# Fitting a nanobody to a helical face of a DksA/TraR zinc finger protein

This site mixes greasy side chains with charged ones and exposed backbone. A binder has to cover the nonpolar surface without stranding the polar groups beside it. The target is a bacterial DksA/TraR C4-type zinc finger domain-containing protein, and the binder is a 126-residue nanobody.

Target sequence: MDAAKIRQCEEKLLRRKDQIRAVLARIEKETRELTEERALDWLDQARDVSEVRLRDHLSEGYLDELEHIQMAFRRILAGGYGFCTACHEPIEARRLELFPATEFCSGCQATREALARAR

Starting nanobody: QVQLQESGGGLVQAGGSLRLSCAASGSTSSIIAMGWYRQAPGKEREFVAGILRSGYSLYADSVKGRFTISRDNAKNTVYLQMNSLKPEDTAVYYCAVKVGGGYTPGYYSPDAYDYWGQGTQVTVSS

Backbone model:
Amino acid sequence: MDAAKIRQCEEKLLRRKDQIRAVLARIEKETRELTEERALDWLDQARDVSEVRLRDHLSEGYLDELEHIQMAFRRILAGGYGFCTACHEPIEARRLELFPATEFCSGCQATREALARAR
Amino acid sequence: QVQLQESGGGLVQAGGSLRLSCAASGSTSSIIAMGWYRQAPGKEREFVAGILRSGYSLYADSVKGRFTISRDNAKNTVYLQMNSLKPEDTAVYYCAVKVGGGYTPGYYSPDAYDYWGQGTQVTVSS
Repeated sequence: MDAAKIRQCEEKLLRRKDQIRAVLARIEKETRELTEERALDWLDQARDVSEVRLRDHLSEGYLDELEHIQMAFRRILAGGYGFCTACHEPIEARRLELFPATEFCSGCQATREALARAR
Repeated sequence: QVQLQESGGGLVQAGGSLRLSCAASGSTSSIIAMGWYRQAPGKEREFVAGILRSGYSLYADSVKGRFTISRDNAKNTVYLQMNSLKPEDTAVYYCAVKVGGGYTPGYYSPDAYDYWGQGTQVTVSS
């Protein structure tokens, strides 16, 4: 994988990281506002708790993606970026273009998803 | 095709500070990562810190909180600020750059880096 393509992937990772940080900051602010409002209107408490739980689930997904992005930066810096960590073959170029944080080629990703569903 | 010039090494007492510099010249547009490795006598060369063009950085556990890596992209220069130095930090410090995405089977392996400086001695006396 040449240096220009690696720089393009790094730029995508950085943009996505910044986007996720902005989303998490908004979720945190909105969650505080909802919990403060809860003290003022007990009839709305059930709805507000449901919205907080949804935002907590969204935060978990975004935090997981941030971890994958950090690991991708680590691979660019330390070596191994662009290779599947399961089979050690090159990851498809189009897959890296769409998912620059991926650890797995399409085949290994599909296998992992199938195993997770079958447990 | 990339030449590296290190500077800033020397003798310092424990608890002291040093700042290393490494300027890259030549085919610098191909550089994807810059970093520092060190080698103490009788030991293998080990990773110290690395930095990407974006500013993303990583540190070896033994130097976290004491060392700071930075880079000036316009000058193609990487710096290592070393604070709270310990005798265990005594080593030859090598600047290294990675210019391509070839396969490298190990993380933090020196083989992942393509061009190396001559090294600069850092000696920390007790």

Every structure and binding effect described here is computed, not measured. Residues are numbered sequentially along each chain, without an antibody numbering scheme. Each candidate makes substitutions in the working design, the best nanobody so far.

## Where CDR3 and CDR1 meet the target

Binder K98, in CDR3, grazes target residues I76 through G79. Is K98F a gain or a loss for binding?

Result: Seemingly a large loss, with no reliable complex predicted. A rigid ring may fit poorly where flexible lysine can reach toward backbone oxygens.

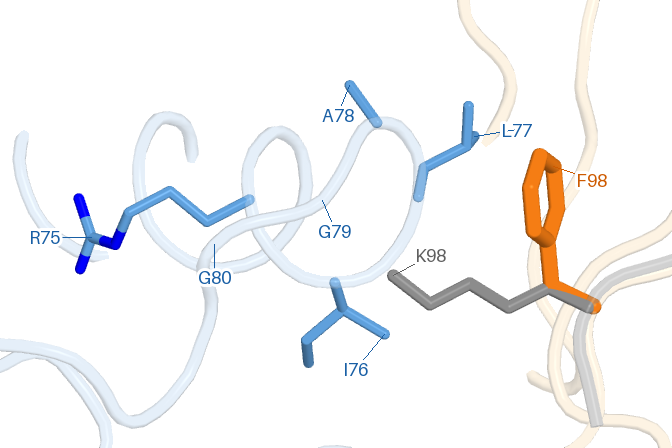
K98F is overlaid on the earlier pose near target I76–G79, with the old side chain gray, the new one orange and target residues blue. The close-ups each come from a single predicted structure, whose polar contacts are dashed; a bond that most other predictions lack is treated as absent in the text.

In CDR3, G101 forms a backbone hydrogen bond with target M1, and Y103 rests against target F83. Would G101W/Y103F strengthen the grip?

Result: No, the predicted grip is far weaker and the pose uncertain. Tryptophan could distort the glycine-rich loop, though the lost tyrosine hydroxyl may also matter.

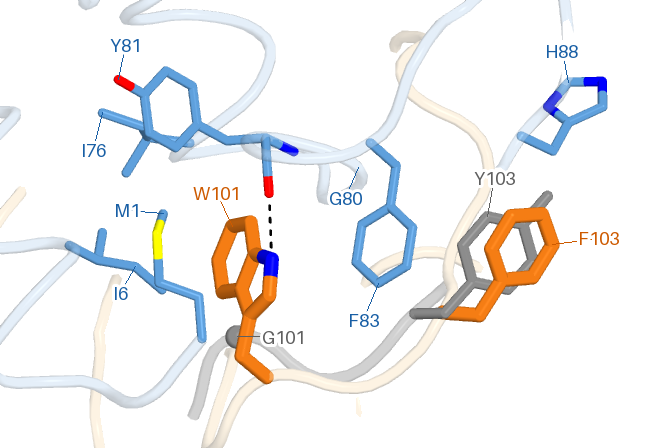
G101W/Y103F is shown near target M1, I6 and F83.

CDR1's I32 sits against target I6, while CDR3's Y108 hydrogen-bonds to target R74. Is I32F/Y108W likely to reinforce the interaction?

Result: No, it is likely undermined badly, and no clear binding mode emerges. Both side chains grow and a hydroxyl disappears, so crowding or lost bonding could be responsible.

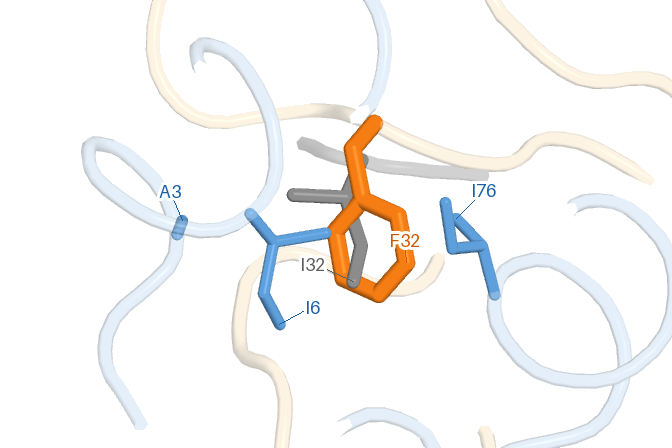
I32F is shown with target A3, I6 and I76.

## CDR2 and the neighboring loops

In CDR2, G50 just brushes target L77, and S54 nestles against target E10, hydrogen-bonding through backbone and side chain. True or false: G50L/S54K would cost binding.

Result: True, a large predicted loss that leaves the pose unresolved. Lysine complements glutamate in charge but may be too long to replace serine's close bond, and leucine may crowd position 50.

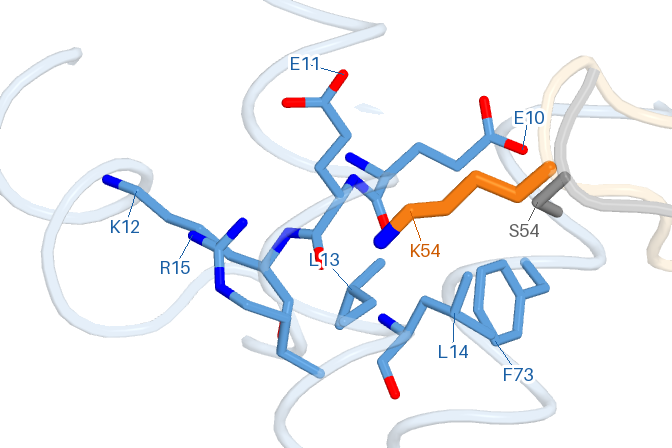
S54K is overlaid on the earlier pose near target E10 and L14.

CDR2's Y56 leans on target F73, and CDR3's A112 skims target A78. Is Y56E/A112D an improvement on the working design?

Result: No, it is a long step backward in the prediction, without a dependable pose. Both substitutions put charge beside nonpolar surface, which is probably costly.

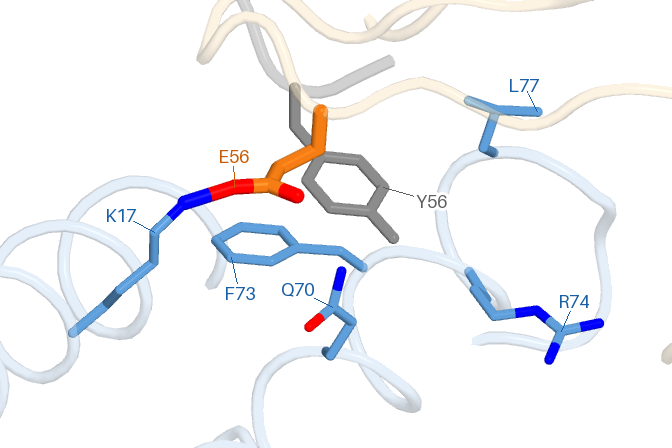
Y56E is shown with target Q70, F73, R74 and L77.

Binder I32 contacts target I6, whereas CDR3's S109 has no lasting partner. Is I32H/S109E a gain or a loss?

Result: Seemingly a heavy loss, and the model cannot place the binder confidently. Histidine may cover I6 poorly, but the added glutamate could share the blame.

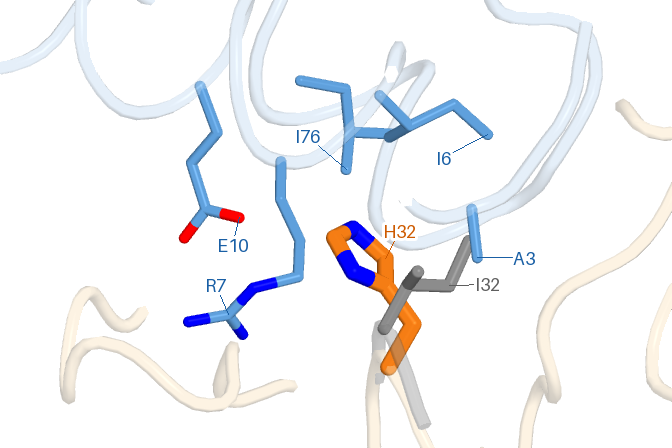
I32H is shown among target A3, I6, R7 and E10.

Binder G50 lies at the edge of contact with target L77. Would G50F alone strengthen the grip?

Result: No, predicted binding weakens sharply and no convincing complex forms. This isolated change suggests that the position lacks room for a ring.

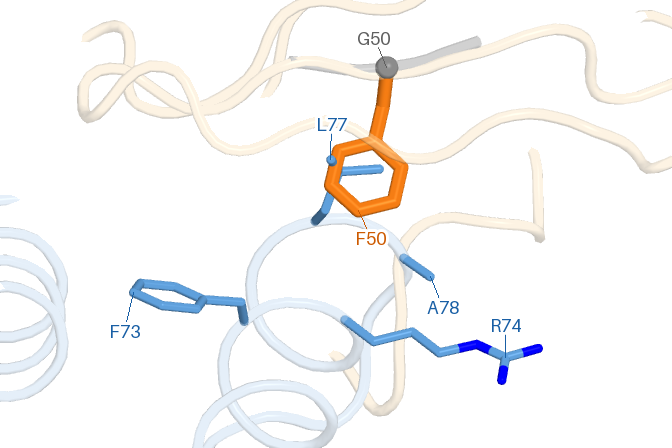
G50F is overlaid on the earlier pose near target F73 and L77.

Like G50 beside target L77, CDR3's G100 makes only glancing contact, with target M1 and I6. Is G50Y/G100D likely to reinforce the interaction?

Result: No, it is likely much weakened, with the pose in doubt. Crowding would fit all the bulky replacements at position 50, although aspartate's effect is not isolated.

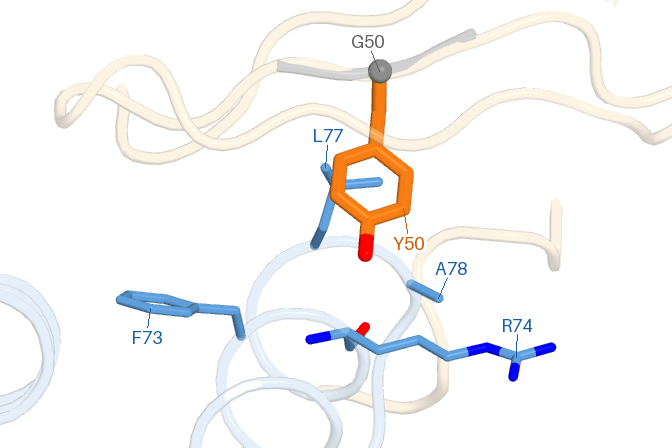
G50Y is overlaid on the earlier pose near target L77 and A78.

Binder S54 bonds to target E10, and CDR3's Y107 lies against target A78. True or false: S54K/Y107A would cost binding.

Result: True, predicted binding falls steeply and the docking is unreliable. S54K recurs in a losing pair, which casts suspicion on it without proving it responsible.

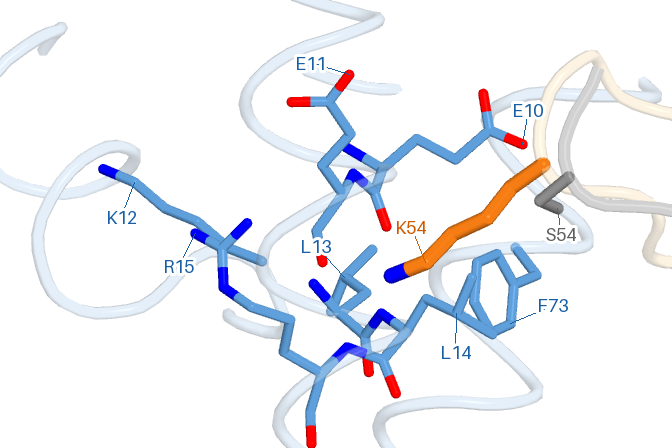
S54K is overlaid on the earlier pose beside target E10, L14 and F73.

CDR2's S57 has no steady partner, while binder Y103 meets target F83. Does S57R/Y103I improve on the working design?

Result: No, it is a major predicted setback, lacking a trustworthy pose. Isoleucine may match F83 less well than tyrosine does, though arginine's contribution is unknown.

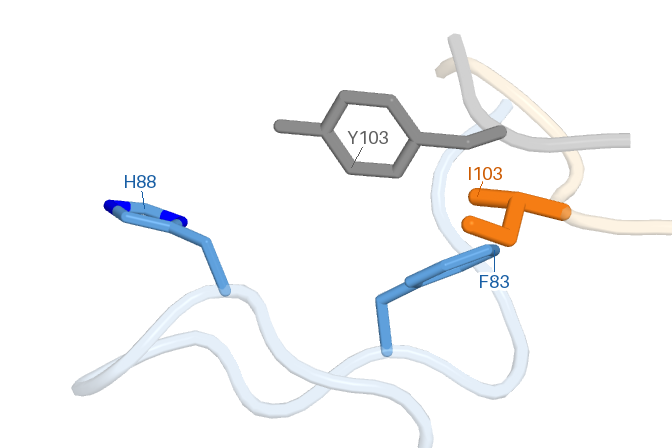
Y103I is overlaid on the earlier pose near target F83 and H88.

## The patch beneath L52

CDR2's L52 fits against target E10, F73, I76 and L77. Is L52Q a gain or a loss?

Result: Seemingly a severe loss, with no settled complex predicted. Glutamine is similar in size, so the likely trouble is a polar amide on a mostly greasy patch.

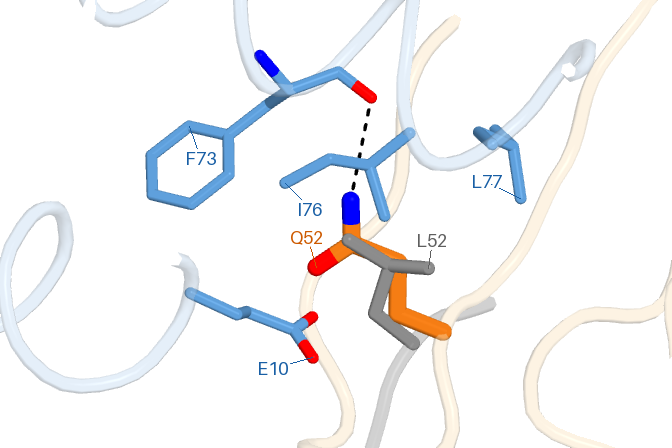
L52Q is shown with target E10, F73, I76 and L77.

Binder L52 covers that patch, and K98 lightly touches target I76–G79. Would L52W/K98H strengthen the grip?

Result: No, the modelled grip is much weaker and its geometry uncertain. Tryptophan may be oversized, and histidine lacks lysine's reach; either could explain it.

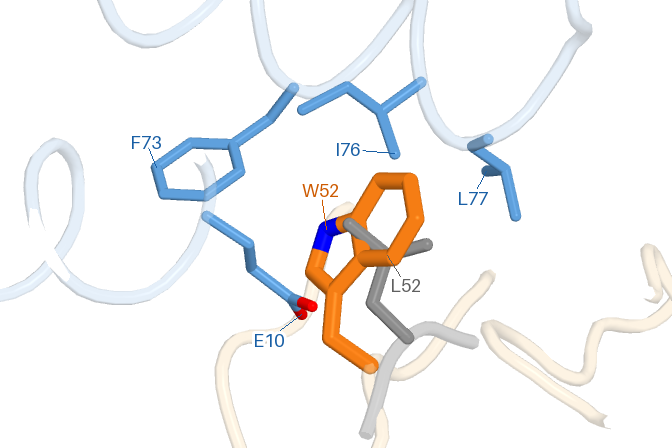
L52W is shown against target E10, F73, I76 and L77.

## Along the target's helices and adjoining loop

Binder Y107 rests on target A78, and CDR3's D114 makes no consistent contact. Is Y107N/D114G likely to reinforce the interaction?

Result: Yes, it is likely reinforced, and this becomes the working design. N107 only grazes A78, but binder K98 gains a hydrogen bond to the target's L77 backbone, and binder Y103 meets target G79. CDR3 may settle differently, though neither substitution can be credited alone.

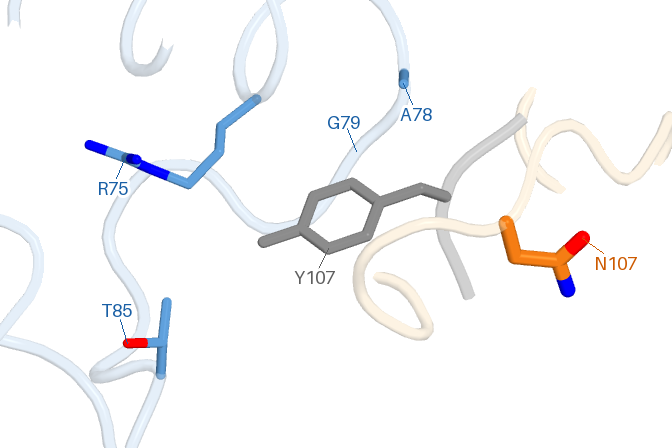
Y107N is shown near target R75, A78 and G79.

Binder S54 still bonds to target E10 and also touches target L14. True or false: S54P would cost binding.

Result: True, the predicted cost is large and the pose becomes unreliable. Proline has neither a hydroxyl nor a backbone NH, so it probably breaks the bonding to E10.

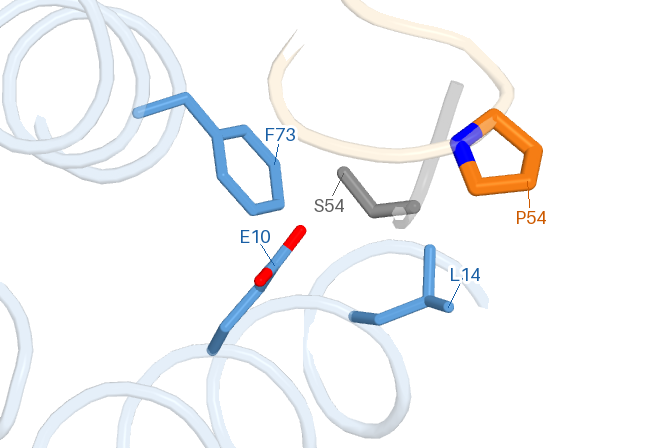
S54P is overlaid on the earlier pose near target E10, L14 and F73.

Binder Y56 now lies across target Q70, F73, R74 and L77, while CDR3's G106 brushes target G79. Is Y56F/G106P an improvement?

Result: Yes, a predicted improvement, and both substitutions carry forward. F56 keeps the same partners, suggesting the hydroxyl is dispensable, and P106 skims target A78 and G79. Binder T104 gains a backbone hydrogen bond with target G80, while Y103 loses its G79 contact. Proline may steady the loop, but its effect is not isolated.

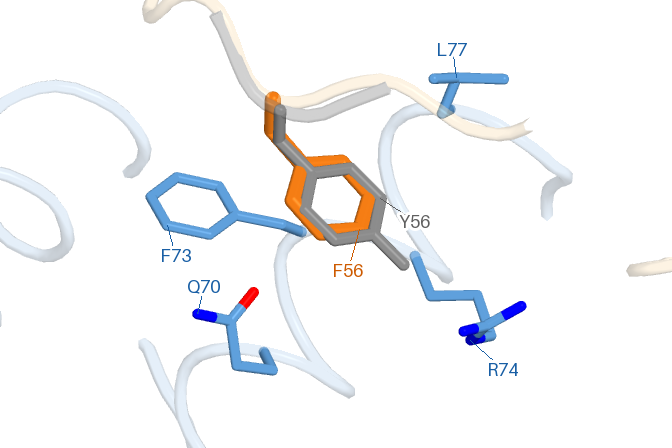
Y56F is shown with target Q70, F73, R74 and L77.

## Around target R74

CDR2's L58 sits against target R74 and L77. Is L58D a gain or a loss?

Result: Seemingly a gain in predicted binding, so it joins the working design. D58 forms a salt bridge with R74, while binder Y108 gains contact with target L77 and a backbone hydrogen bond with target A78. Pairing the arginine's charge apparently outweighs leucine's nonpolar contact.

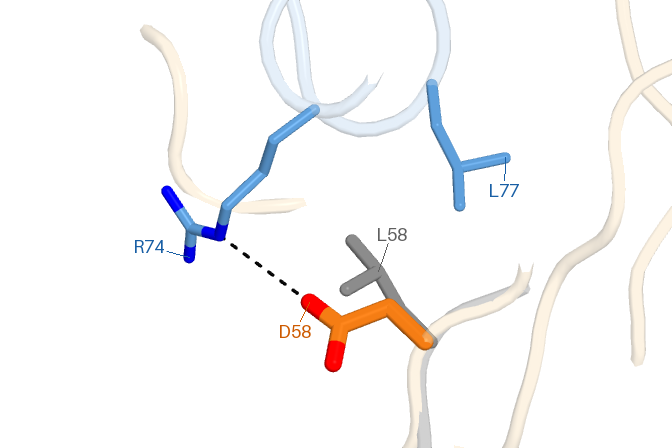
L58D is shown beside target R74 and L77.

Binder L52 spans target E10, F73, I76 and L77, and D58 pairs with target R74. Would L52G/D58E strengthen the grip?

Result: No, predicted binding is far weaker. E58 keeps the salt bridge and lies against R74, but G52 only brushes E10 and L77. Binder A33 and S54 pick up target L77 and F73 respectively, while Y108 loses its bond to A78. Removing leucine is the likelier cause, though the pair is not separated.

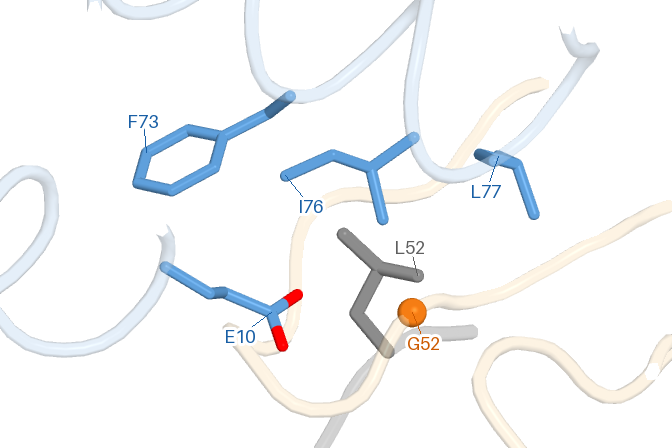
L52G is shown with target E10, F73, I76 and L77.

## What this target wants

The best design carries Y56F/L58D/G106P/Y107N/D114G. It is predicted to bind far better than the start, with a confidently modelled interface.

Final nanobody: QVQLQESGGGLVQAGGSLRLSCAASGSTSSIIAMGWYRQAPGKEREFVAGILRSGFSDYADSVKGRFTISRDNAKNTVYLQMNSLKPEDTAVYYCAVKVGGGYTPPNYSPDAYGYWGQGTQVTVSS

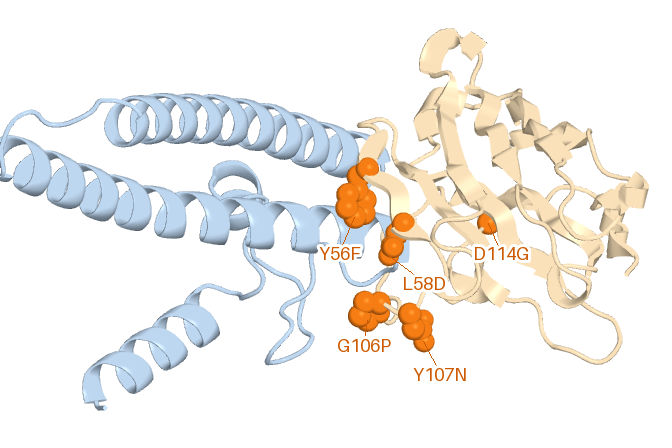
The final complex shows the target in pale blue, the binder in pale orange and side chains that differ from the start as orange spheres.

The predictions favor a nonpolar center: leucine at binder position 52 and an aromatic ring at 56, covering target F73 and L77. Beside it, they favor serine at 54 to bond with target E10 and aspartate at 58 to pair with target R74.

In the favored model, CDR3 grips the target's backbone, with K98 now bonding to I76, T104 to G80 and Y108 to A78. Binder Y103 covers target G80 and F83, while in CDR1, I32 covers target A3 and I6 and S29 bonds to target R7. Binder R53 remains near the like-charged R7, an untested weak point.

The predictions argue against bulk at binder position 50, a polar or very differently sized residue at 52, proline at 54 and phenylalanine at 98. With less certainty, because those changes came in pairs, they also discourage lysine at 54, charge at 56, rings at 32 and replacing G100, G101 or Y103.